A site that combines a basic loop with a helix of mixed charge asks its partner to match several kinds of chemistry at once. Here the target was the Activator of Hsp90 ATPase homologue 1/2-like C-terminal domain-containing protein from Pseudoclavibacter, and the partner was an 87-residue minibinder. All structures were modeled, and every binding effect is a prediction rather than a measurement.

Target sequence: MFTPSIDISVRIKAPAELIWQALVDEDLRELWWADSEFKTKRGAKITARSLRPGKKKPRITTGNITKIDAPEELHFTWKTKSGDFETDVVLIVVQQKDKKSKVRVLEQGFPRGDYAEIHVAKYRDGWREHLLQLQELFEDGPGRKLATNSLKNA

Starting binder: GREEIRRAFREVVKEVERKHMTGDDDSEEDDRAYETVELLAFAYAILEMRAEAERLGRRLSEEEEQAIIDAAKARLAELVLAHVASQ

Folding the sequences together gives this model.
Amino acid sequence: MFTPSIDISVRIKAPAELIWQALVDEDLRELWWADSEFKTKRGAKITARSLRPGKKKPRITTGNITKIDAPEELHFTWKTKSGDFETDVVLIVVQQKDKKSKVRVLEQGFPRGDYAEIHVAKYRDGWREHLLQLQELFEDGPGRKLATNSLKNA
Amino acid sequence: GREEIRRAFREVVKEVERKHMTGDDDSEEDDRAYETVELLAFAYAILEMRAEAERLGRRLSEEEEQAIIDAAKARLAELVLAHVASQ
Repeated sequence: MFTPSIDISVRIKAPAELIWQALVDEDLRELWWADSEFKTKRGAKITARSLRPGKKKPRITTGNITKIDAPEELHFTWKTKSGDFETDVVLIVVQQKDKKSKVRVLEQGFPRGDYAEIHVAKYRDGWREHLLQLQELFEDGPGRKLATNSLKNA
Repeated sequence: GREEIRRAFREVVKEVERKHMTGDDDSEEDDRAYETVELLAFAYAILEMRAEAERLGRRLSEEEEQAIIDAAKARLAELVLAHVASQ
């Protein structure tokens, strides 16, 4: 039986603790998840605004943080403002080696039915874009300096 | 095959855009129309991915799938911008 869900990952050349800082620090987060707004506190509202090609106004997606297991997991609900359903998201940071981590996004709760695959494809595309930007942050962006400094001090 | 699917995609997206987009970014009707056209773009990307996998006799790689999705998103952007410019 097909269960519509997302499970995608990227590998990032950085310690998990630095990647977690890029998630919870608002200034660092802006570099890979632009226009997201939340405090890393259970129950806090999370709001993200994303570019819509050809449109002036952003798509607004909101949710609430349901669990924080720092420095590894962030759990939240997720719903596009104009959408008809709400999902549950888990963002997971796992250190695999001293200089290498895996970041994983799991999402469940998509409506079953004829359009499930389409909703999943659309949402997966959005998360994949953010995960690649996070990866780039540490490989070619400002986070590279942070990762390099951390390795010197470790 | 693939060319027919791509042509059908363009025609359907144009028709939905023409009927549903008003050019008023603040309206609920425009938001719903945009989401409808976007979902159609992803639906046609899925159909194209299936047709290509059948043609090749294998599953597509993630890179191959992403290329098809990116092309669909580019066509969506092109159609939306053209519609707005015609208002």

The target's loop presented R52, K55, K56 and K57, while its helix set the nonpolar I118 and A121 among E117, K122, D125, R128 and E129. The binder met them with a loop and its second and third helices. Each mutant was made from, and compared with, the best design so far, called the reference.

## Mutant 1: Y34D

In the binder's second helix, Y34 lay against target R52 and K55 and hydrogen-bonded to the backbone of P53. Relative to the reference, Y34D made the design a poorer predicted binder, and it was dropped.

The aspartate formed salt bridges with R52 and K55, but binder D25 lost its salt bridge to target K55 and its hydrogen bonds to the K56 and K57 backbone. The new charge pairs probably did not repay the loss of the ring and those loop contacts.

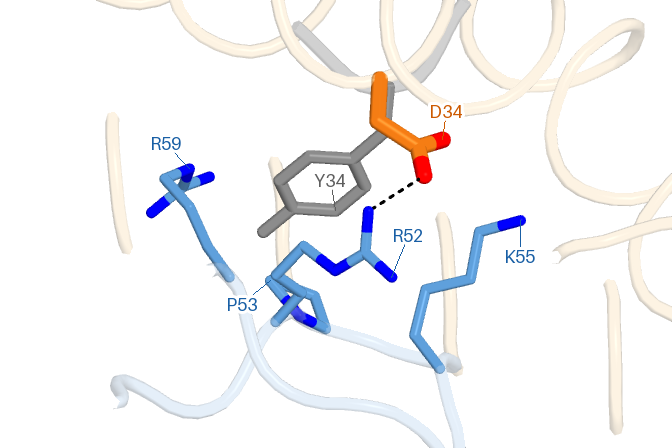
Y34D, with the old side chain in gray, the new one in orange, and target R52, P53, K55 and R59 in blue. These views use one predicted model apiece and draw its polar contacts as dashes; the text follows the consensus of the predictions, so the two can differ.

## Mutant 2: I46F+I69V

Binder I46, in the second helix, rested on target E117, I118 and A121, while I69, in the third, only grazed target D125. When binding was modeled for I46F+I69V, the result was a large loss relative to the reference.

F46 contacted target D114, E117 and I118, and V69 met D125. The binder shifted, its R50 gaining a salt bridge to D114 and its D25 losing the polar bonds to the target loop. Bulk at position 46 was a plausible cause, although this pair could not separate the substitutions.

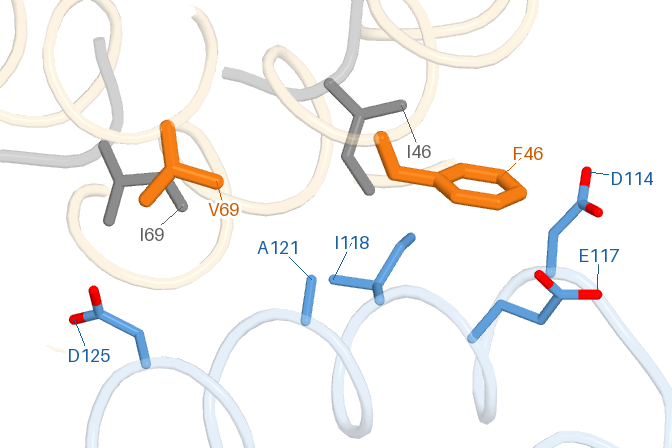
I46F+I69V with target D114, E117, I118, A121 and D125.

## Mutant 3: R32N+Q66S

R32, in the binder's second helix, brushed target S82 and D84; Q66, in the third, hydrogen-bonded to target D125 and R128. Set against the reference, R32N+Q66S came out far worse in predicted binding.

No reliable bound arrangement emerged. Serine may have been too short to replace glutamine's hydrogen bonds, but R32N could also have contributed.

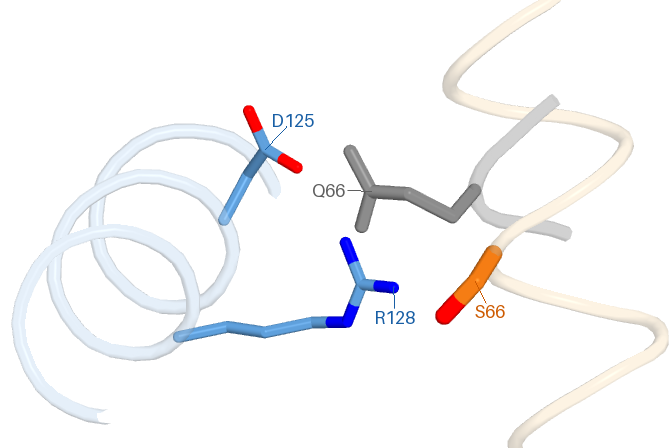
The Q66S substitution with target D125 and R128.

## Mutant 4: A77F

The methyl group of A77, in the binder's third helix, sat against target P53. With A77F in place, predicted binding was weaker than for the reference.

Phenylalanine still touched P53 and found no new partner, while binder D25 lost its salt bridge and hydrogen bonds to the target loop. The larger group may have disturbed how that loop fitted against the binder.

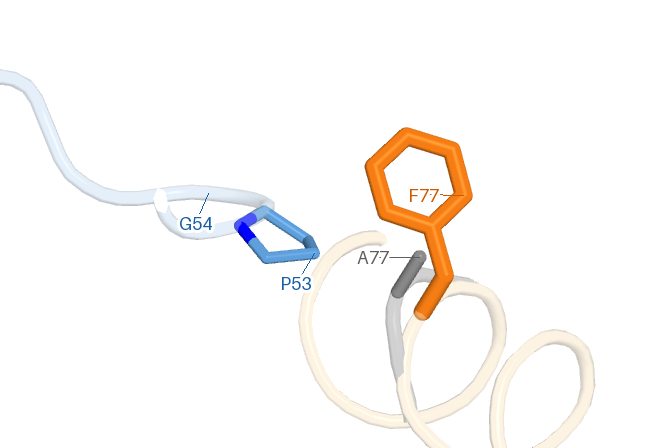
A77F with target P53 and G54.

## Mutant 5: D24N+R75M

Neither D24, in the binder's loop, nor R75, in its third helix, had a persistent contact with the target. Engineered into the reference, D24N+R75M tightened predicted binding, and this mutant became the new reference.

Neither new side chain engaged the target steadily, and binder I46 lost its contact with target A121, so the contacts did not explain the gain. An effect on the binder's own conformation was possible, but neither substitution could be credited alone.

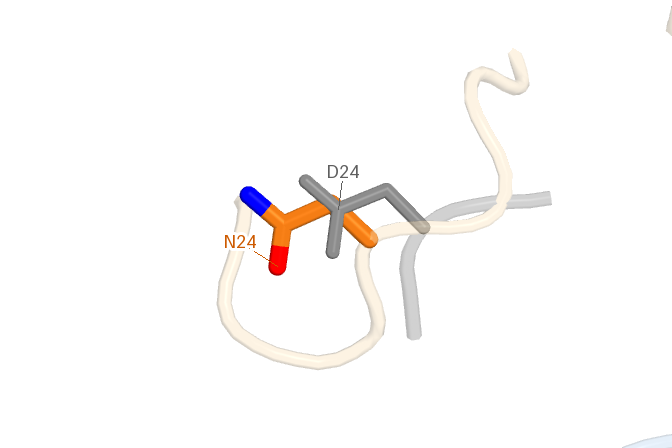
The D24N substitution, with no target residue near enough to be drawn.

## Mutant 6: V12R

V12 lay in the binder's first helix, without a lasting target contact. V12R appeared to improve predicted binding, and it joined D24N+R75M in the reference.

The arginine likewise had no regular partner on the target, leaving the gain unexplained by the interface. Arginine favors helices more than valine does and might have steadied the binder's fold.

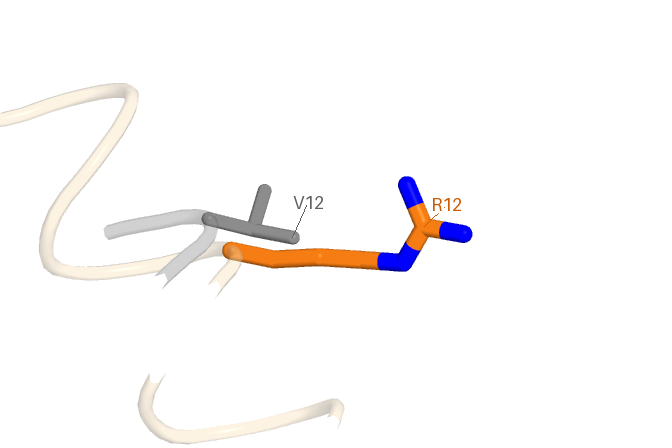
V12R, with no target residue close enough to appear.

## Mutant 7: D25G+Y34M

Binder D25 paired with target K55 and hydrogen-bonded to the backbone of K56 and K57; binder Y34, in this reference, leaned on K55. Compared with the reference, D25G+Y34M gave a poorer predicted binder and was set aside.

Both new residues made only glancing contact with the target loop, and binder D26 lost its salt bridge to K57. Removal of the carboxylate, removal of the ring, or glycine's flexibility could each have loosened this region.

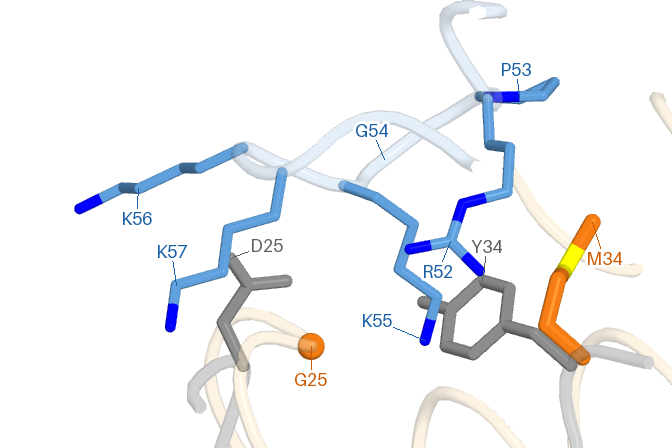
D25G+Y34M with the target loop from R52 to K57.

## Mutant 8: D26P

D26, in the binder's loop, lay against target K57 and formed a salt bridge with it. For D26P, the computed result was a large loss of binding relative to the reference.

Proline made no sustained target contact, and neighboring D25 lost its polar bonds to target K55, K56 and K57. Besides removing a charge, proline restricts the backbone, which probably left the loop less able to present D25.

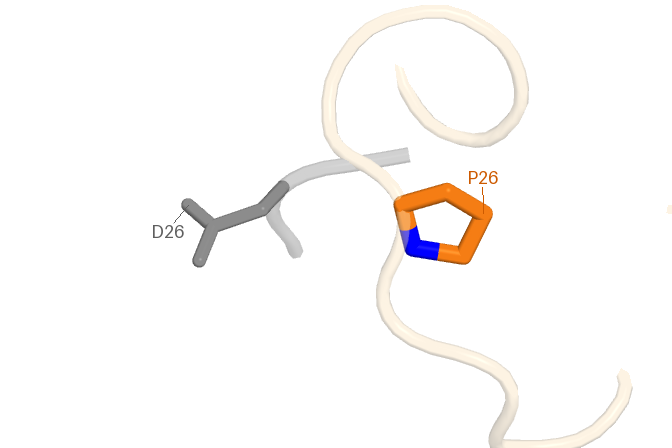
D26P, with the old binder laid onto the new pose and no target residue near enough to be drawn.

## Mutant 9: I46F

In the reference, binder I46 nestled against E117 and I118 of the target helix. Taken alone, I46F came out far worse than the reference in predicted binding.

The ring touched those residues and also target F2 and D114, and the binder shifted. Its R50 paired with D114, and its D26 and D30 gained contacts with the target loop, but D25 lost its polar bonds there. I46F was thus sufficient for a large predicted loss without I69V, perhaps because the ring could not fit as isoleucine had.

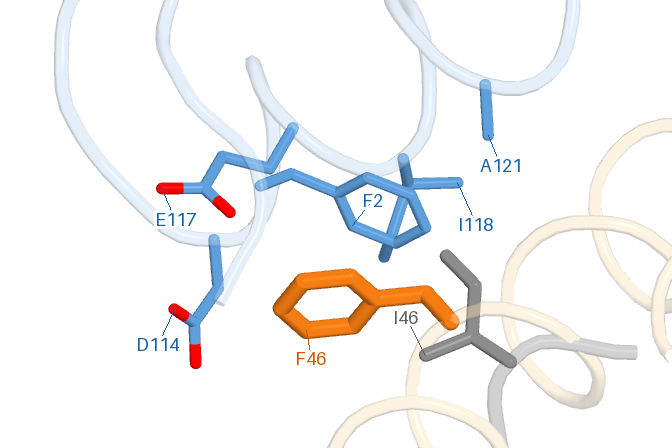
I46F with target F2, D114, E117, I118 and A121.

## Mutant 10: I46Y

Tyrosine next replaced the same binder isoleucine beside target E117 and I118. With I46Y in place, modeled binding was much weaker than for the reference.

Y46 kept those neighbors and added target A121, so the contacts offered no clear explanation. Together with I46F, the result suggested that this patch suited a branched aliphatic group better than a broad, rigid ring.

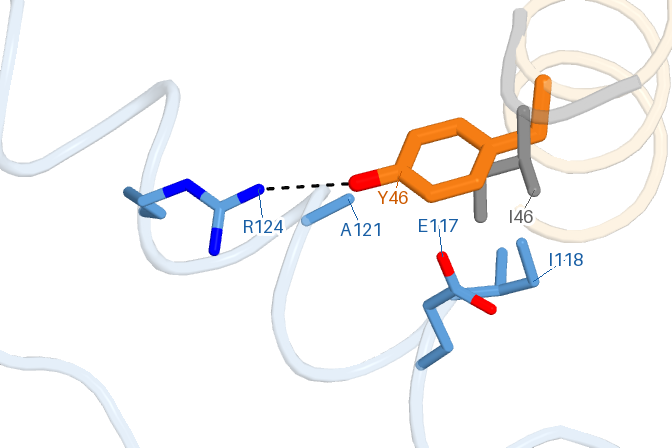
I46Y with target E117, I118, A121 and R124.

## Mutant 11: F42Y+I46Y

Binder F42 covered target A121, K122 and D125, one helical turn from the contact of I46 with E117 and I118. Introduced into the reference, F42Y+I46Y greatly loosened predicted binding.

Both tyrosines retained the earlier packing, and Y42 hydrogen-bonded to target D125 and Y46 to target D114. However, binder R50 lost its salt bridge to E117, and binder D25 its hydrogen bond to K57. Since I46Y alone had been very costly, the effect of F42Y remained unresolved.

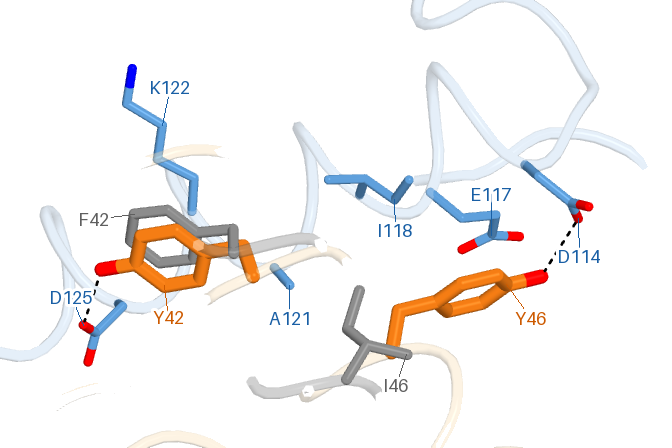
F42Y+I46Y with target D114, E117, I118, A121, K122 and D125.

## Mutant 12: Y34Q+K73H

Binder Y34 rested on target K55, while K73, in the binder's third helix, formed salt bridges with target D125 and E129. Y34Q+K73H appeared to impair predicted binding severely.

The mutant could not be placed on the target with confidence. Histidine, shorter than lysine and mostly neutral, would probably serve those carboxylates poorly, although losing the tyrosine ring may have mattered too.

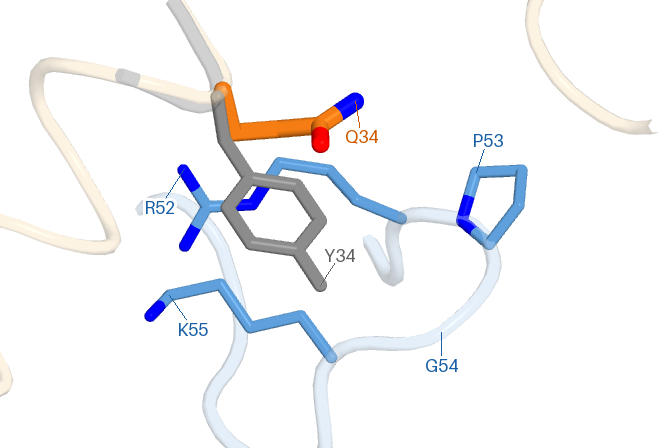
The Y34Q substitution, with the mutant laid onto the earlier design's pose beside target R52, P53, G54 and K55.

## Mutant 13: V84L

Near the end of the binder's third helix, V84 touched G54 of the target loop. Relative to the reference, V84L yielded a poorer predicted binder.

Leucine touched the same glycine, and no change in contacts accounted for the loss. A close approach to the target backbone may have favored the shorter side chain.

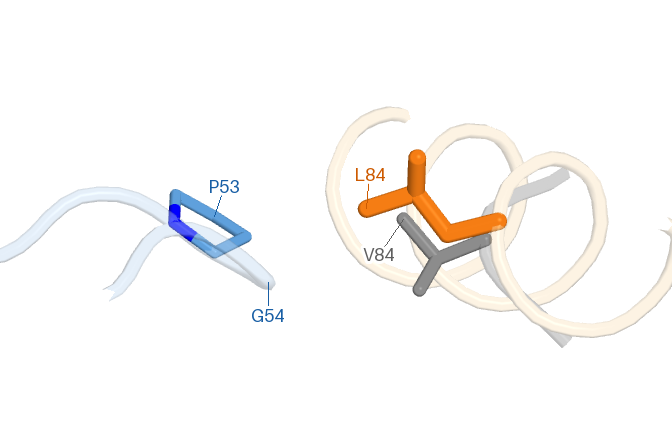
V84L with target P53 and G54.

## Mutant 14: E35W

E35, in the binder's second helix, formed a salt bridge with target K122. Modeling of E35W indicated a large loss of binding relative to the reference.

No dependable structure of the complex was obtained. Tryptophan removed a negative charge and added considerable bulk in a polar region, and either change could have been responsible.

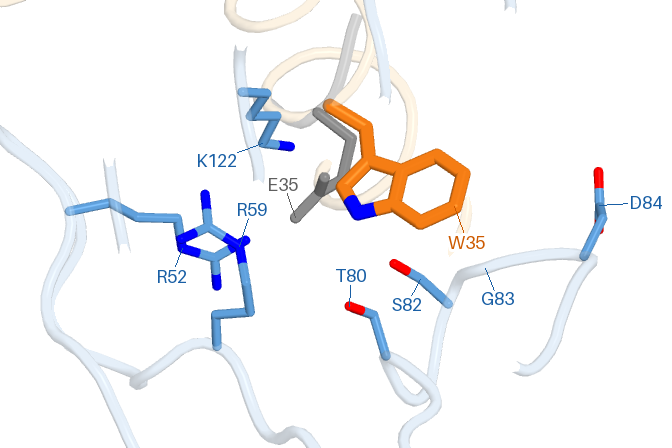
E35W laid onto the earlier design's pose, with target residues including R52, R59, S82 and K122.

## Mutant 15: D31Y+E35W

Binder D31 paired with target R52, a helical turn from the pairing of E35 with target K122. Against the reference, D31Y+E35W was predicted to bind far worse.

The binder's placement was again uncertain. Neither aromatic residue could supply a salt bridge, but E35W alone had already produced such an outcome. D31Y brought no evident rescue, and its own effect was unknown.

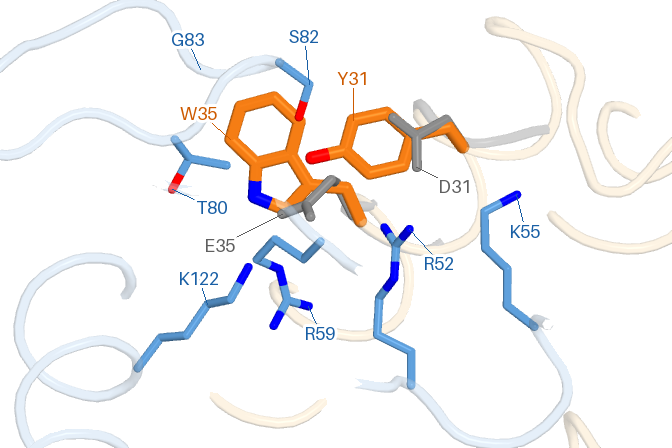
D31Y+E35W laid onto the earlier design's pose, with target residues including R52, K55, R59 and K122.

## Mutant 16: I69R

I69, in the binder's third helix, made only marginal contact with target D125. With I69R in place, binding was expected to be weaker than for the reference.

Arginine formed a salt bridge with D125 but also approached the positive target R128, and binder D25 lost its hydrogen bond to target K57. Repulsion and the disturbed loop contact may have outweighed the new attraction.

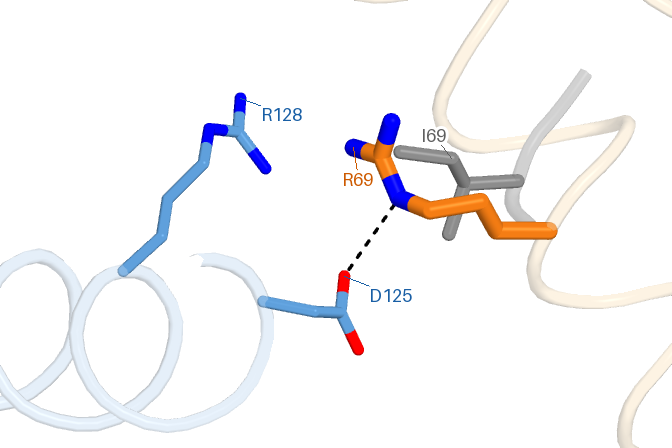
I69R with target D125 and R128.

## Mutant 17: D25W+E35Q

Binder D25 held target K55 and the backbone of K56 and K57, while binder E35 paired with target K122. Built into the reference, D25W+E35Q sharply loosened predicted binding.

No trustworthy binding geometry was found. Both substitutions removed carboxylates facing lysines, a plausible cause, but their shares could not be separated from each other or from the bulk of tryptophan.

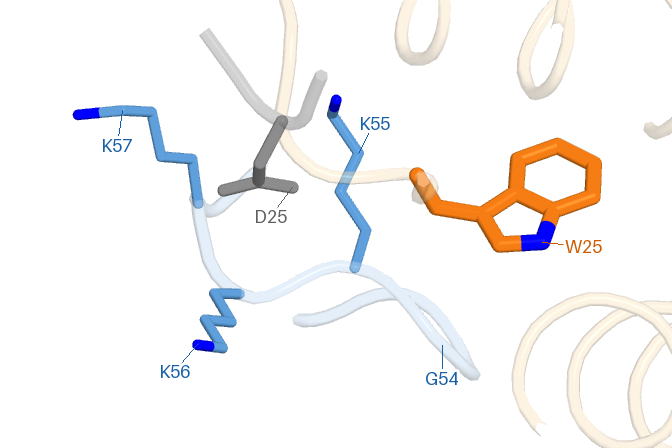
The D25W substitution, with the mutant laid onto the earlier design's pose beside target G54, K55, K56 and K57.

## What the site asked of a binder

The best design was mutant 6, which carried V12R+D24N+R75M and was predicted to bind far better than the starting binder.

Final sequence: GREEIRRAFRERVKEVERKHMTGNDDSEEDDRAYETVELLAFAYAILEMRAEAERLGRRLSEEEEQAIIDAAKAMLAELVLAHVASQ

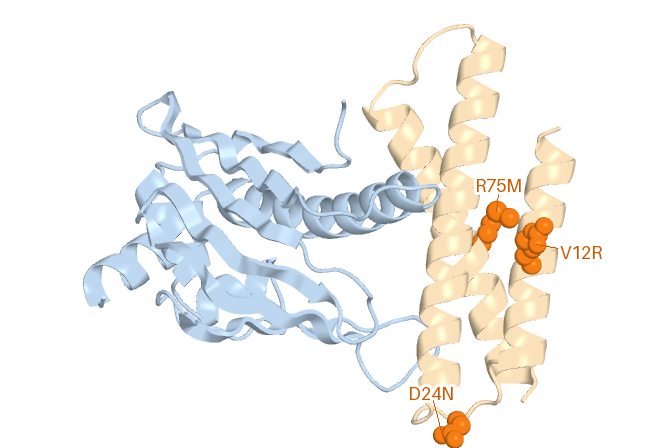
The whole final complex, with the target in pale blue, the binder in pale orange and the side chains that differ from the start as orange spheres.

The predictions favored carboxylates opposite the target's basic residues: binder D25 and D30 at K55, D26 at K57, D31 at R52, E35 at K122, and E38 at R59 and K122. D25 also engaged the target loop's backbone, and many poorer mutants lost some or all of that grip. Packing against this loop favored tyrosine at binder position 34 and the compact alanine and valine at 77 and 84.

Along the target helix, binder L39, F42, A43 and I46 supplied nonpolar contact, with isoleucine strongly preferred to either ring tried at 46. Around them, binder R50 paired with target E117, K73 with D125 and E129, and Q66 hydrogen-bonded to D125 and R128. Several of these interface roles rested on modeled contacts alone or on paired substitutions.

The predictions disfavored added bulk at binder positions 46, 77 and 84, proline at 26, tryptophan at 35, and the new charges tried at 34 and 69, despite their salt bridges. They favored retaining the interface side chains, with the only gains coming from positions that made no steady contact with the target.